The starting design was a 114-residue nanobody (VHH) set against a putative Se/S carrier protein-like domain-containing protein from Clostridia. All structures here were modeled, so every effect on binding is a prediction rather than a measurement.

Target sequence: MTYYIIVFKNTYDAMSAEKKLNELKYNFKIMPTPTSITMSCGICVRIDSEDEIKSILNQEILEYKNIYLRENGEYILINE

Starting nanobody: QVQLQESGGGLVQAGGSLRLSCAASGSIISTYDVGWYRQAPGKQREFVAISAPDFIYYAGSVKGRFTISRDNAKNTVYLQMNSLEPEDTAVYYCNVFSEDEDYWGQGTQVTVSA

Folding the sequences together gives this model.
């Protein structure tokens, strides 16, 4: 299974992202941040659609720390 | 494989309460992340609440009114909904997931009348 996660430095940024993505009608899930990803807020945003993650990044609407791709059983840090 | 069945929905007046249940079968879900999402007609699915084994988080619109909980002995997840408002009207979906596993129920209708 493949999907993207948006990871945040703090809870305020994660909560702001949840609210903003809901207002803009993106398809997303909230999940715990994987324990292998440190120095981050304990919640993250999951995006399953590549088109939606590209749209989110191009619009520069979120304050976030990193984006990871879940692929082949691993979380892979990706460049935007 | 995990099978999920939501129940407990119905019609309730504003200010009322309902308790939703999500019974899981096929696997024990105590180590899974579990959550509730909702979808009103004509709207996209919206996050409501999540319970990981050591972590609980609520959407701002329901915090203080809704409580997610688990009964691991019954392999069941609950959503207690208090102080219901018309804006809470939606089909509520249970979600059980872990990294590469993602299971959804068929949903239960909650209708809150003014």
């Amino acid at each position: 299974m493949t999907y993207y996660i948006i990871v945040f430095k703090n809870t305020y940024d994660a909560m702001s992202a949840e609210k903003k993505l809901n207002e803009l009608k993106y398809n997303f899930k909230i999940m715990p941040t994987p324990t292998s990803i440190t120095m981050s807020c304990g919640i993250c945003v999951r995006i399953d659609s590549e088109d939606e993650i590209k749209s989110i990044l191009n619009q520069e609407i979120l304050e976030y720390k990193n984006i990871y791709l879940r692929e082949n059983g691993e979380y892979i840090l990706i460049n935007e | 494989q995990v099978q999920l069945q939501e129940s407990g929905g119905g019609l309730v007046q504003a200010g009322g309460s309902l308790r939703l249940s999500c019974a899981a079968s096929g696997s024990i879900i105590s180590t899974y992340d579990v959550g509730w999402y909702r979808q009103a007609p004509g709207k996209q699915r919206e996050f409501v609440a999540i319970s990981a084994p050591d972590f609980i988080y609520y959407a701002g619109s329901v915090k203080g009114r809704f409580t997610i909980s688990r009964d691991n002995a019954k392999n069941t997840v609950y959503l207690q909904m208090n102080s219901l408002e018309p804006e809470d009207t939606a089909v509520y979906y249970c979600n059980v997931f872990s990294e590469d596993e993602d299971y959804w129920g068929q949903g239960t209708q909650v209708t809150v009348s003014a």

Residues are numbered sequentially along each chain, not by an antibody scheme. The nanobody's F47, I50, A52, F55, Y57 and F97 covered a hydrophobic patch formed by target M15, I30, M31, P32 and I43. In CDR3, the acidic E99, D100 and D102 formed salt bridges to the target's basic residues R70, K29 and R46.

## D102I

Binder D102 paired with target K29 and R46 and touched M1, but lay near the like-charged target D48. Isoleucine here was expected to reduce affinity sharply. No reliable pose emerged, possibly because the salt bridges had helped anchor CDR3.

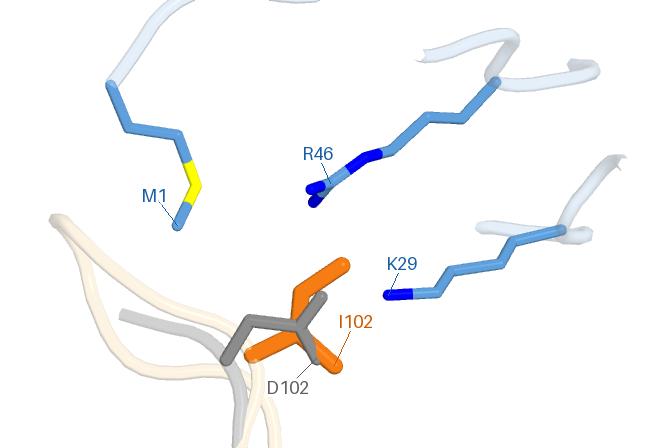
D102I overlaid on the earlier pose, with the old side chain gray, the new one orange and target M1, K29 and R46 blue. Throughout, dashed lines are the polar contacts of just the one model drawn; the text goes by what most predictions agree on, which may be fewer bonds.

## D102F

Phenylalanine replaced the same salt-bridging aspartate, and predicted affinity was essentially unchanged, so D102 stayed. The ring lay against target K29 and R46, while binder D100 gained a hydrogen bond to target Y3. These contacts may have offset the lost charge.

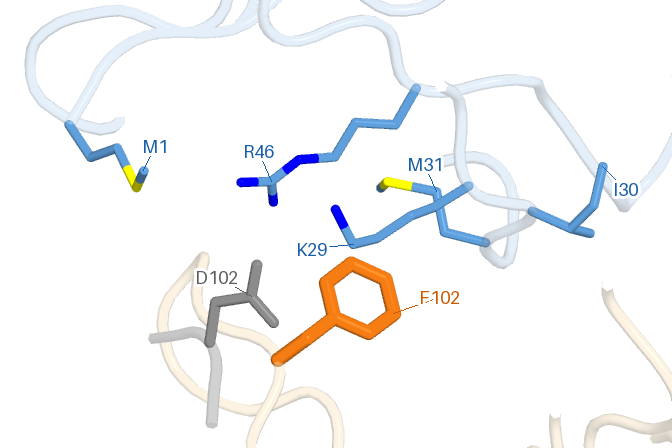
D102F beside target M1, K29, M31 and R46.

## I50L and D102W

This candidate changed both D102 and CDR2's I50, which rested on target I30, M31 and P32. The pair was expected to reduce affinity greatly. It gave no dependable pose, and neither replacement could be singled out from this result.

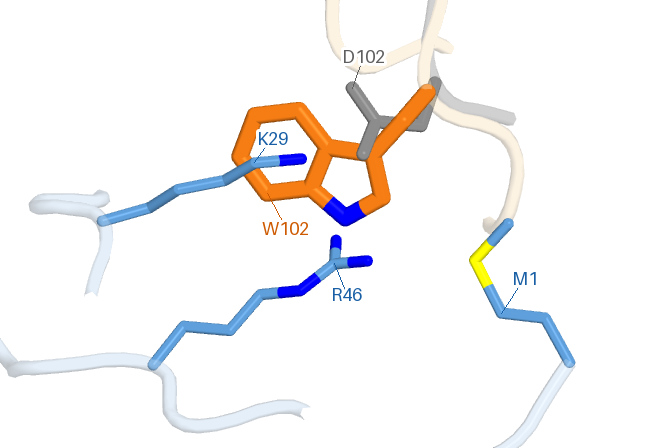
D102W overlaid on the earlier pose, near target M1, K29 and R46.

## I50Y and Y57L

Binder I50 became tyrosine, while Y57, which touched target M15, I30 and I43, became leucine. A large reduction in affinity was predicted. The complex could not be placed with confidence; tyrosine may have crowded position 50, though it was not tested alone.

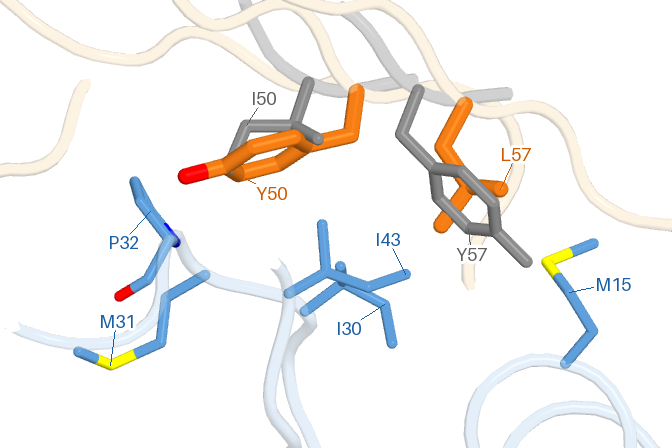
I50Y and Y57L with target M15, I30, M31, P32 and I43.

## D100I

Binder D100 formed a salt bridge with target R70. Exchanging it for isoleucine was expected to reduce affinity severely. The pose became uncertain, plausibly because a hydrocarbon side chain cannot balance arginine's charge.

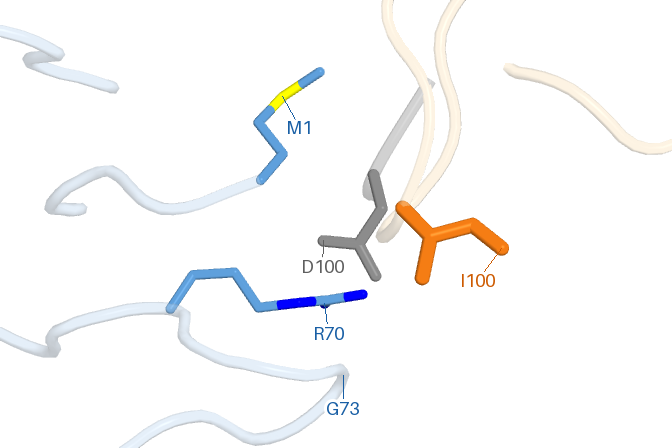
D100I near target M1, R70 and G73.

## V34A and Y57V

Binder V34 in CDR1 had no steady target contact, whereas Y57 lay on target M15, I30 and I43. Shrinking them to alanine and valine was expected to enhance affinity, and both were carried forward in the best design so far.

A34 made no lasting contact either, and V57 kept only target I43. A few packing contacts disappeared elsewhere, but binder Q44, E46 and N95 gained hydrogen bonds to the target's Y26 backbone, N22 and K29, respectively. The nanobody may have settled differently, though neither replacement can be credited alone.

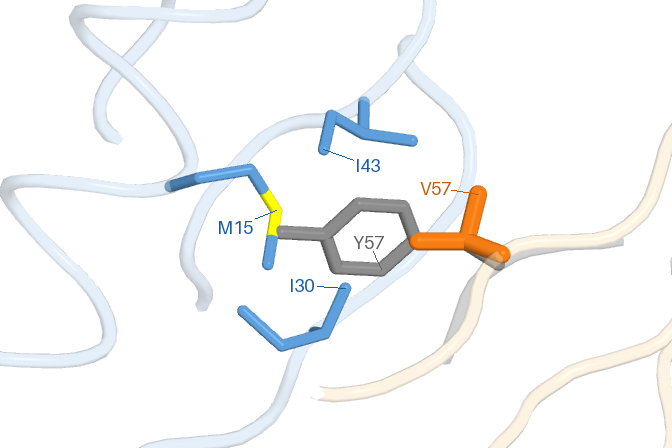
Y57V beside target M15, I30 and I43.

## E99W

Binder E99 paired with target R70, touched and hydrogen-bonded to Y75, and made a backbone hydrogen bond to Y3. With tryptophan there, affinity was expected to fall steeply. No trustworthy pose remained, suggesting that the bulky ring could not stand in for this polar network.

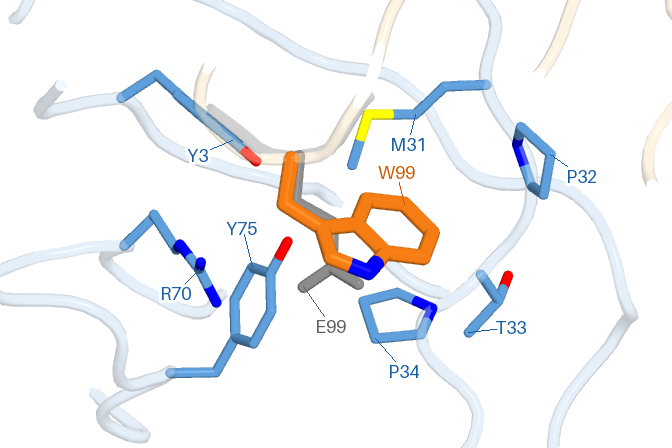
E99W among target Y3, P34, R70 and Y75.

## D100W

Tryptophan took the place of D100, the other partner of target R70. This was expected to reduce affinity greatly. As with isoleucine, the pose was unresolved, and the missing salt bridge was the likely common cause.

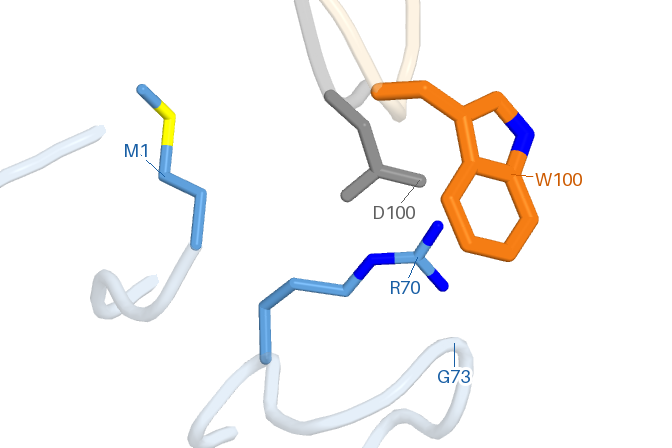
D100W near target M1, R70 and G73.

## Y58K and F97Y

Binder Y58 only grazed target M15, while F97 sat against target M31 and P32. Lysine and tyrosine at these positions were together expected to reduce affinity sharply. With no clear pose, the effect of the new charge could not be separated from that of a hydroxyl at the hydrophobic patch.

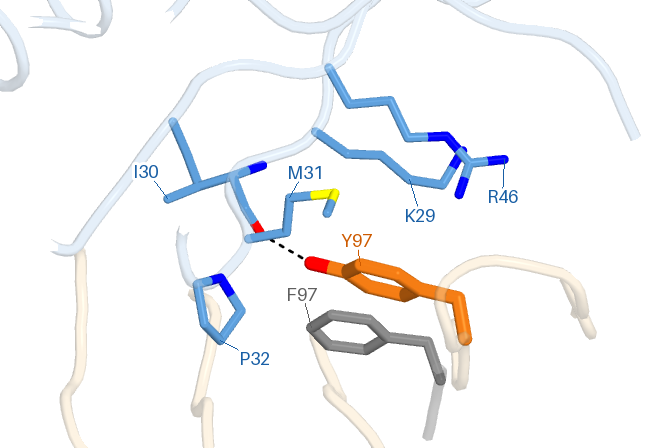
F97Y with target K29, M31, P32 and R46.

## F55Y

Binder F55, which contacted target P32 and I43, acquired a hydroxyl group. The replacement was expected to reduce affinity. Tyrosine kept both contacts and hydrogen-bonded to the target's G42 backbone, but binder E46 lost its bond to target N22. The new bond perhaps did not repay that loss and the cost of stripping water from the hydroxyl.

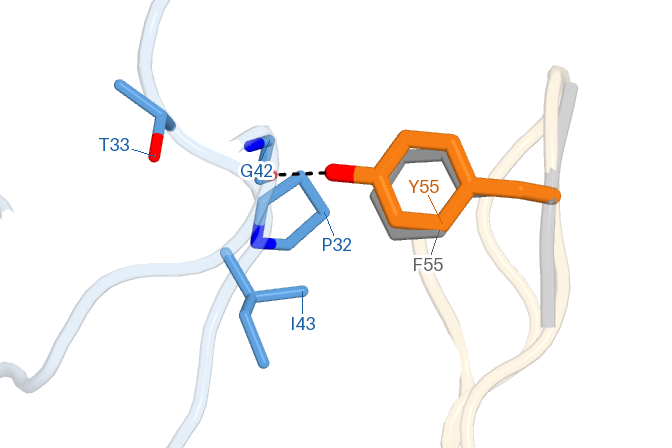
F55Y beside target P32, G42 and I43.

## D33R

In CDR1, D33 leaned on target P32. Arginine was predicted to reduce affinity by a wide margin. No convincing pose was found, so whether its length or its reversed charge mattered remained unclear.

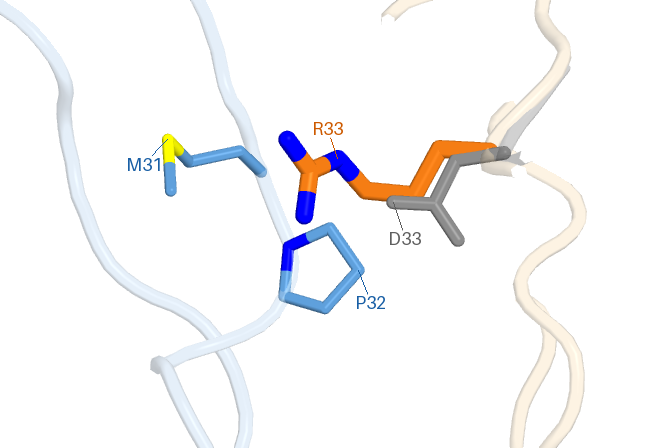
D33R overlaid on the earlier pose, near target M31 and P32.

## I50P

Proline replaced binder I50 over target I30, M31 and P32. Expected affinity dropped heavily. Proline scarcely reached those residues, and binder F55 and F97 lost contact with target I43 and P32, respectively. Its short ring probably left the patch underfilled and may have distorted the binder's backbone.

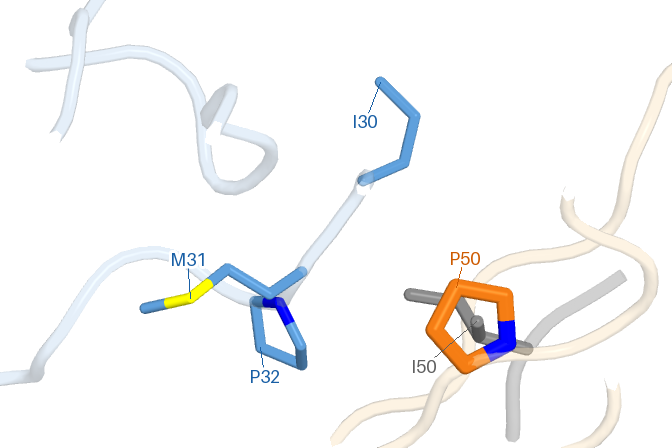
I50P facing target I30, M31 and P32.

## N95L

Binder N95 hydrogen-bonded to target K29. Changing it to leucine was expected to reduce affinity. Leucine made no stable target contact, and although binder D102 gained a salt bridge to target R46, that apparently did not make up for the amide's lost bond.

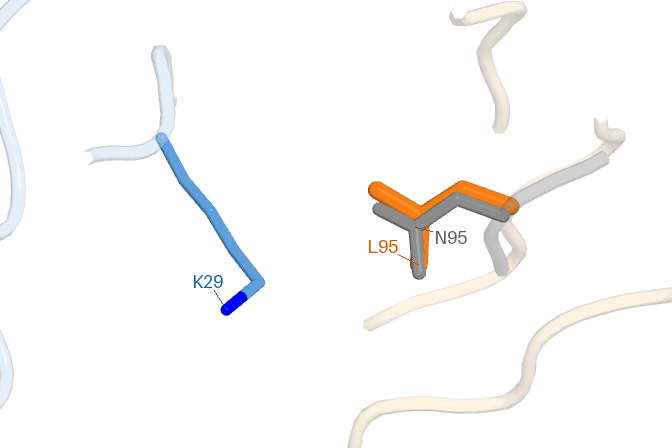
N95L near target K29.

## E99S

Serine shortened binder E99, the partner of target Y3, R70 and Y75. A reduction in affinity was predicted. The hydrogen bonds to Y3 and Y75 survived, but the R70 salt bridge and Y75 packing did not, and binder E46 lost its bond to target N22. Glutamate's charge and reach both seemed useful.

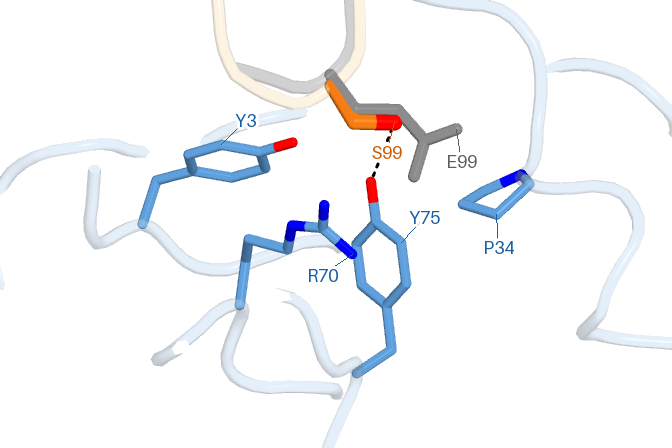
E99S with target Y3, P34, R70 and Y75.

## F55L

Leucine replaced the ring of binder F55 on target P32 and I43. This candidate was expected to enhance affinity and became the best design so far. Leucine held both contacts, and binder Y37 regained its packing against target K29. A smaller nonpolar side chain may fit here more easily than either aromatic ring.

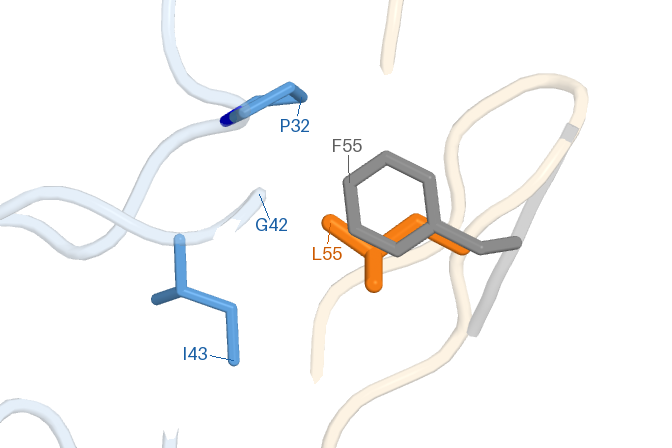
F55L beside target P32, G42 and I43.

## I50L

Binder I50, by now touching only target I30 and M31, was changed to leucine alone. An enhancement in affinity was expected, and the replacement was kept. Leucine also reached target P32, and binder F97 added contact with target K29. Branching farther from the backbone probably suited the patch. The earlier loss with I50L and D102W may therefore have reflected the tryptophan or the different surrounding residues.

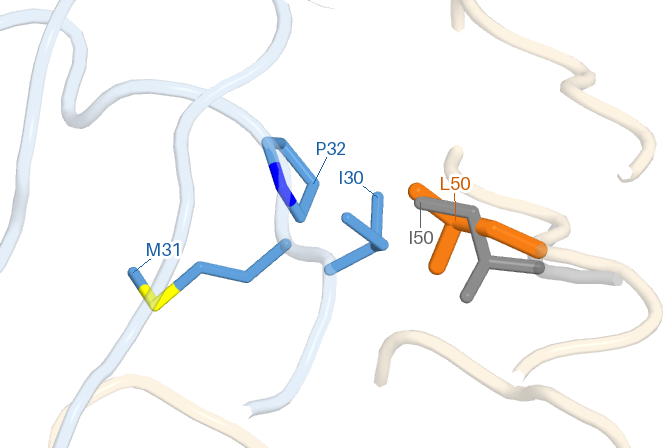
I50L facing target I30, M31 and P32.

## E99W in the L50 and L55 background

Binder E99, still engaging target Y3, R70 and Y75, again became tryptophan. This was expected to reduce affinity, though less drastically than before. The backbone bond to target Y3 persisted and the ring lay on target M31, P32 and P34, while binder A52 lost contact with P32. The new packing apparently could not replace the interactions with R70 and Y75.

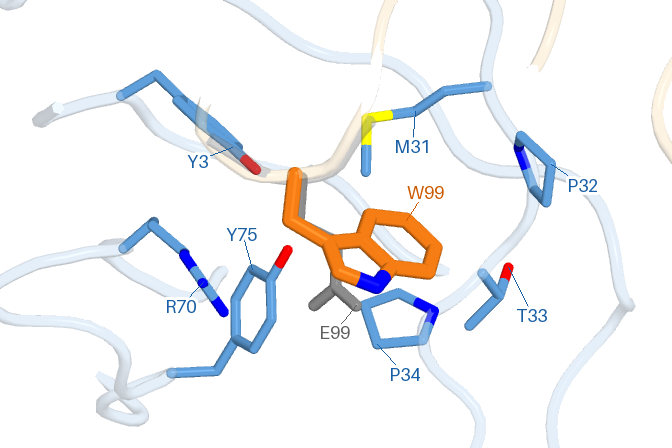
E99W among target Y3, M31, P32, P34, R70 and Y75.

## A52W and D102W

Tryptophans replaced binder A52, which touched target P32, and D102, which paired with target K29. Together they were expected to reduce affinity greatly. No reliable pose resulted; crowding at P32, poor accommodation at position 102, or both could have been responsible.

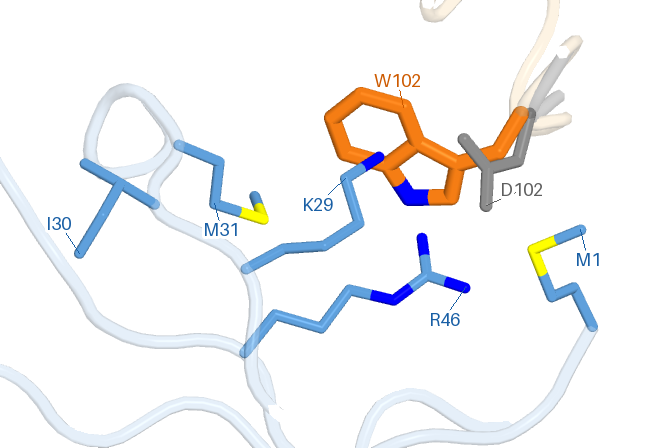
D102W overlaid on the earlier pose, near target M1, K29, M31 and R46.

## The final design

The best design overall carried V34A, I50L, F55L and Y57V. Its interface was modeled with confidence, and the replacements together were expected to enhance affinity greatly over the start.

Final nanobody: QVQLQESGGGLVQAGGSLRLSCAASGSIISTYDAGWYRQAPGKQREFVALSAPDLIVYAGSVKGRFTISRDNAKNTVYLQMNSLEPEDTAVYYCNVFSEDEDYWGQGTQVTVSA

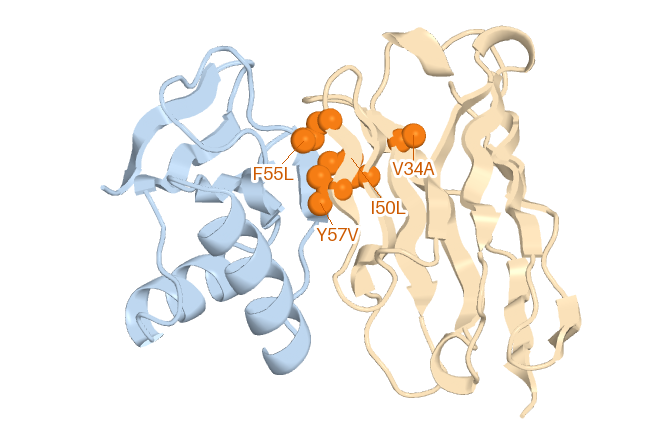
The final complex, with the target pale blue, the binder pale orange and side chains that differ from the start as orange spheres.

## What this target wants

The predictions favored moderately sized nonpolar side chains over the target's hydrophobic patch: binder L50 on target I30, M31 and P32, L55 on P32 and I43, and V57 (introduced with A34) on M15 and I43. Binder D33, A52 and F97 completed the cover around target P32.

At the basic edge, they favored glutamate at binder position 99 and aspartate at 100 for target R70, with binder N95 and D102 meeting target K29. Position 102 tolerated phenylalanine, so its charge appeared dispensable, but it did not accept isoleucine.

The predictions argued against removing the acids at binder positions 99 and 100, and against proline at 50, tyrosine at 55, leucine at 95 or arginine at 33. Every candidate that added a tryptophan was expected to reduce affinity.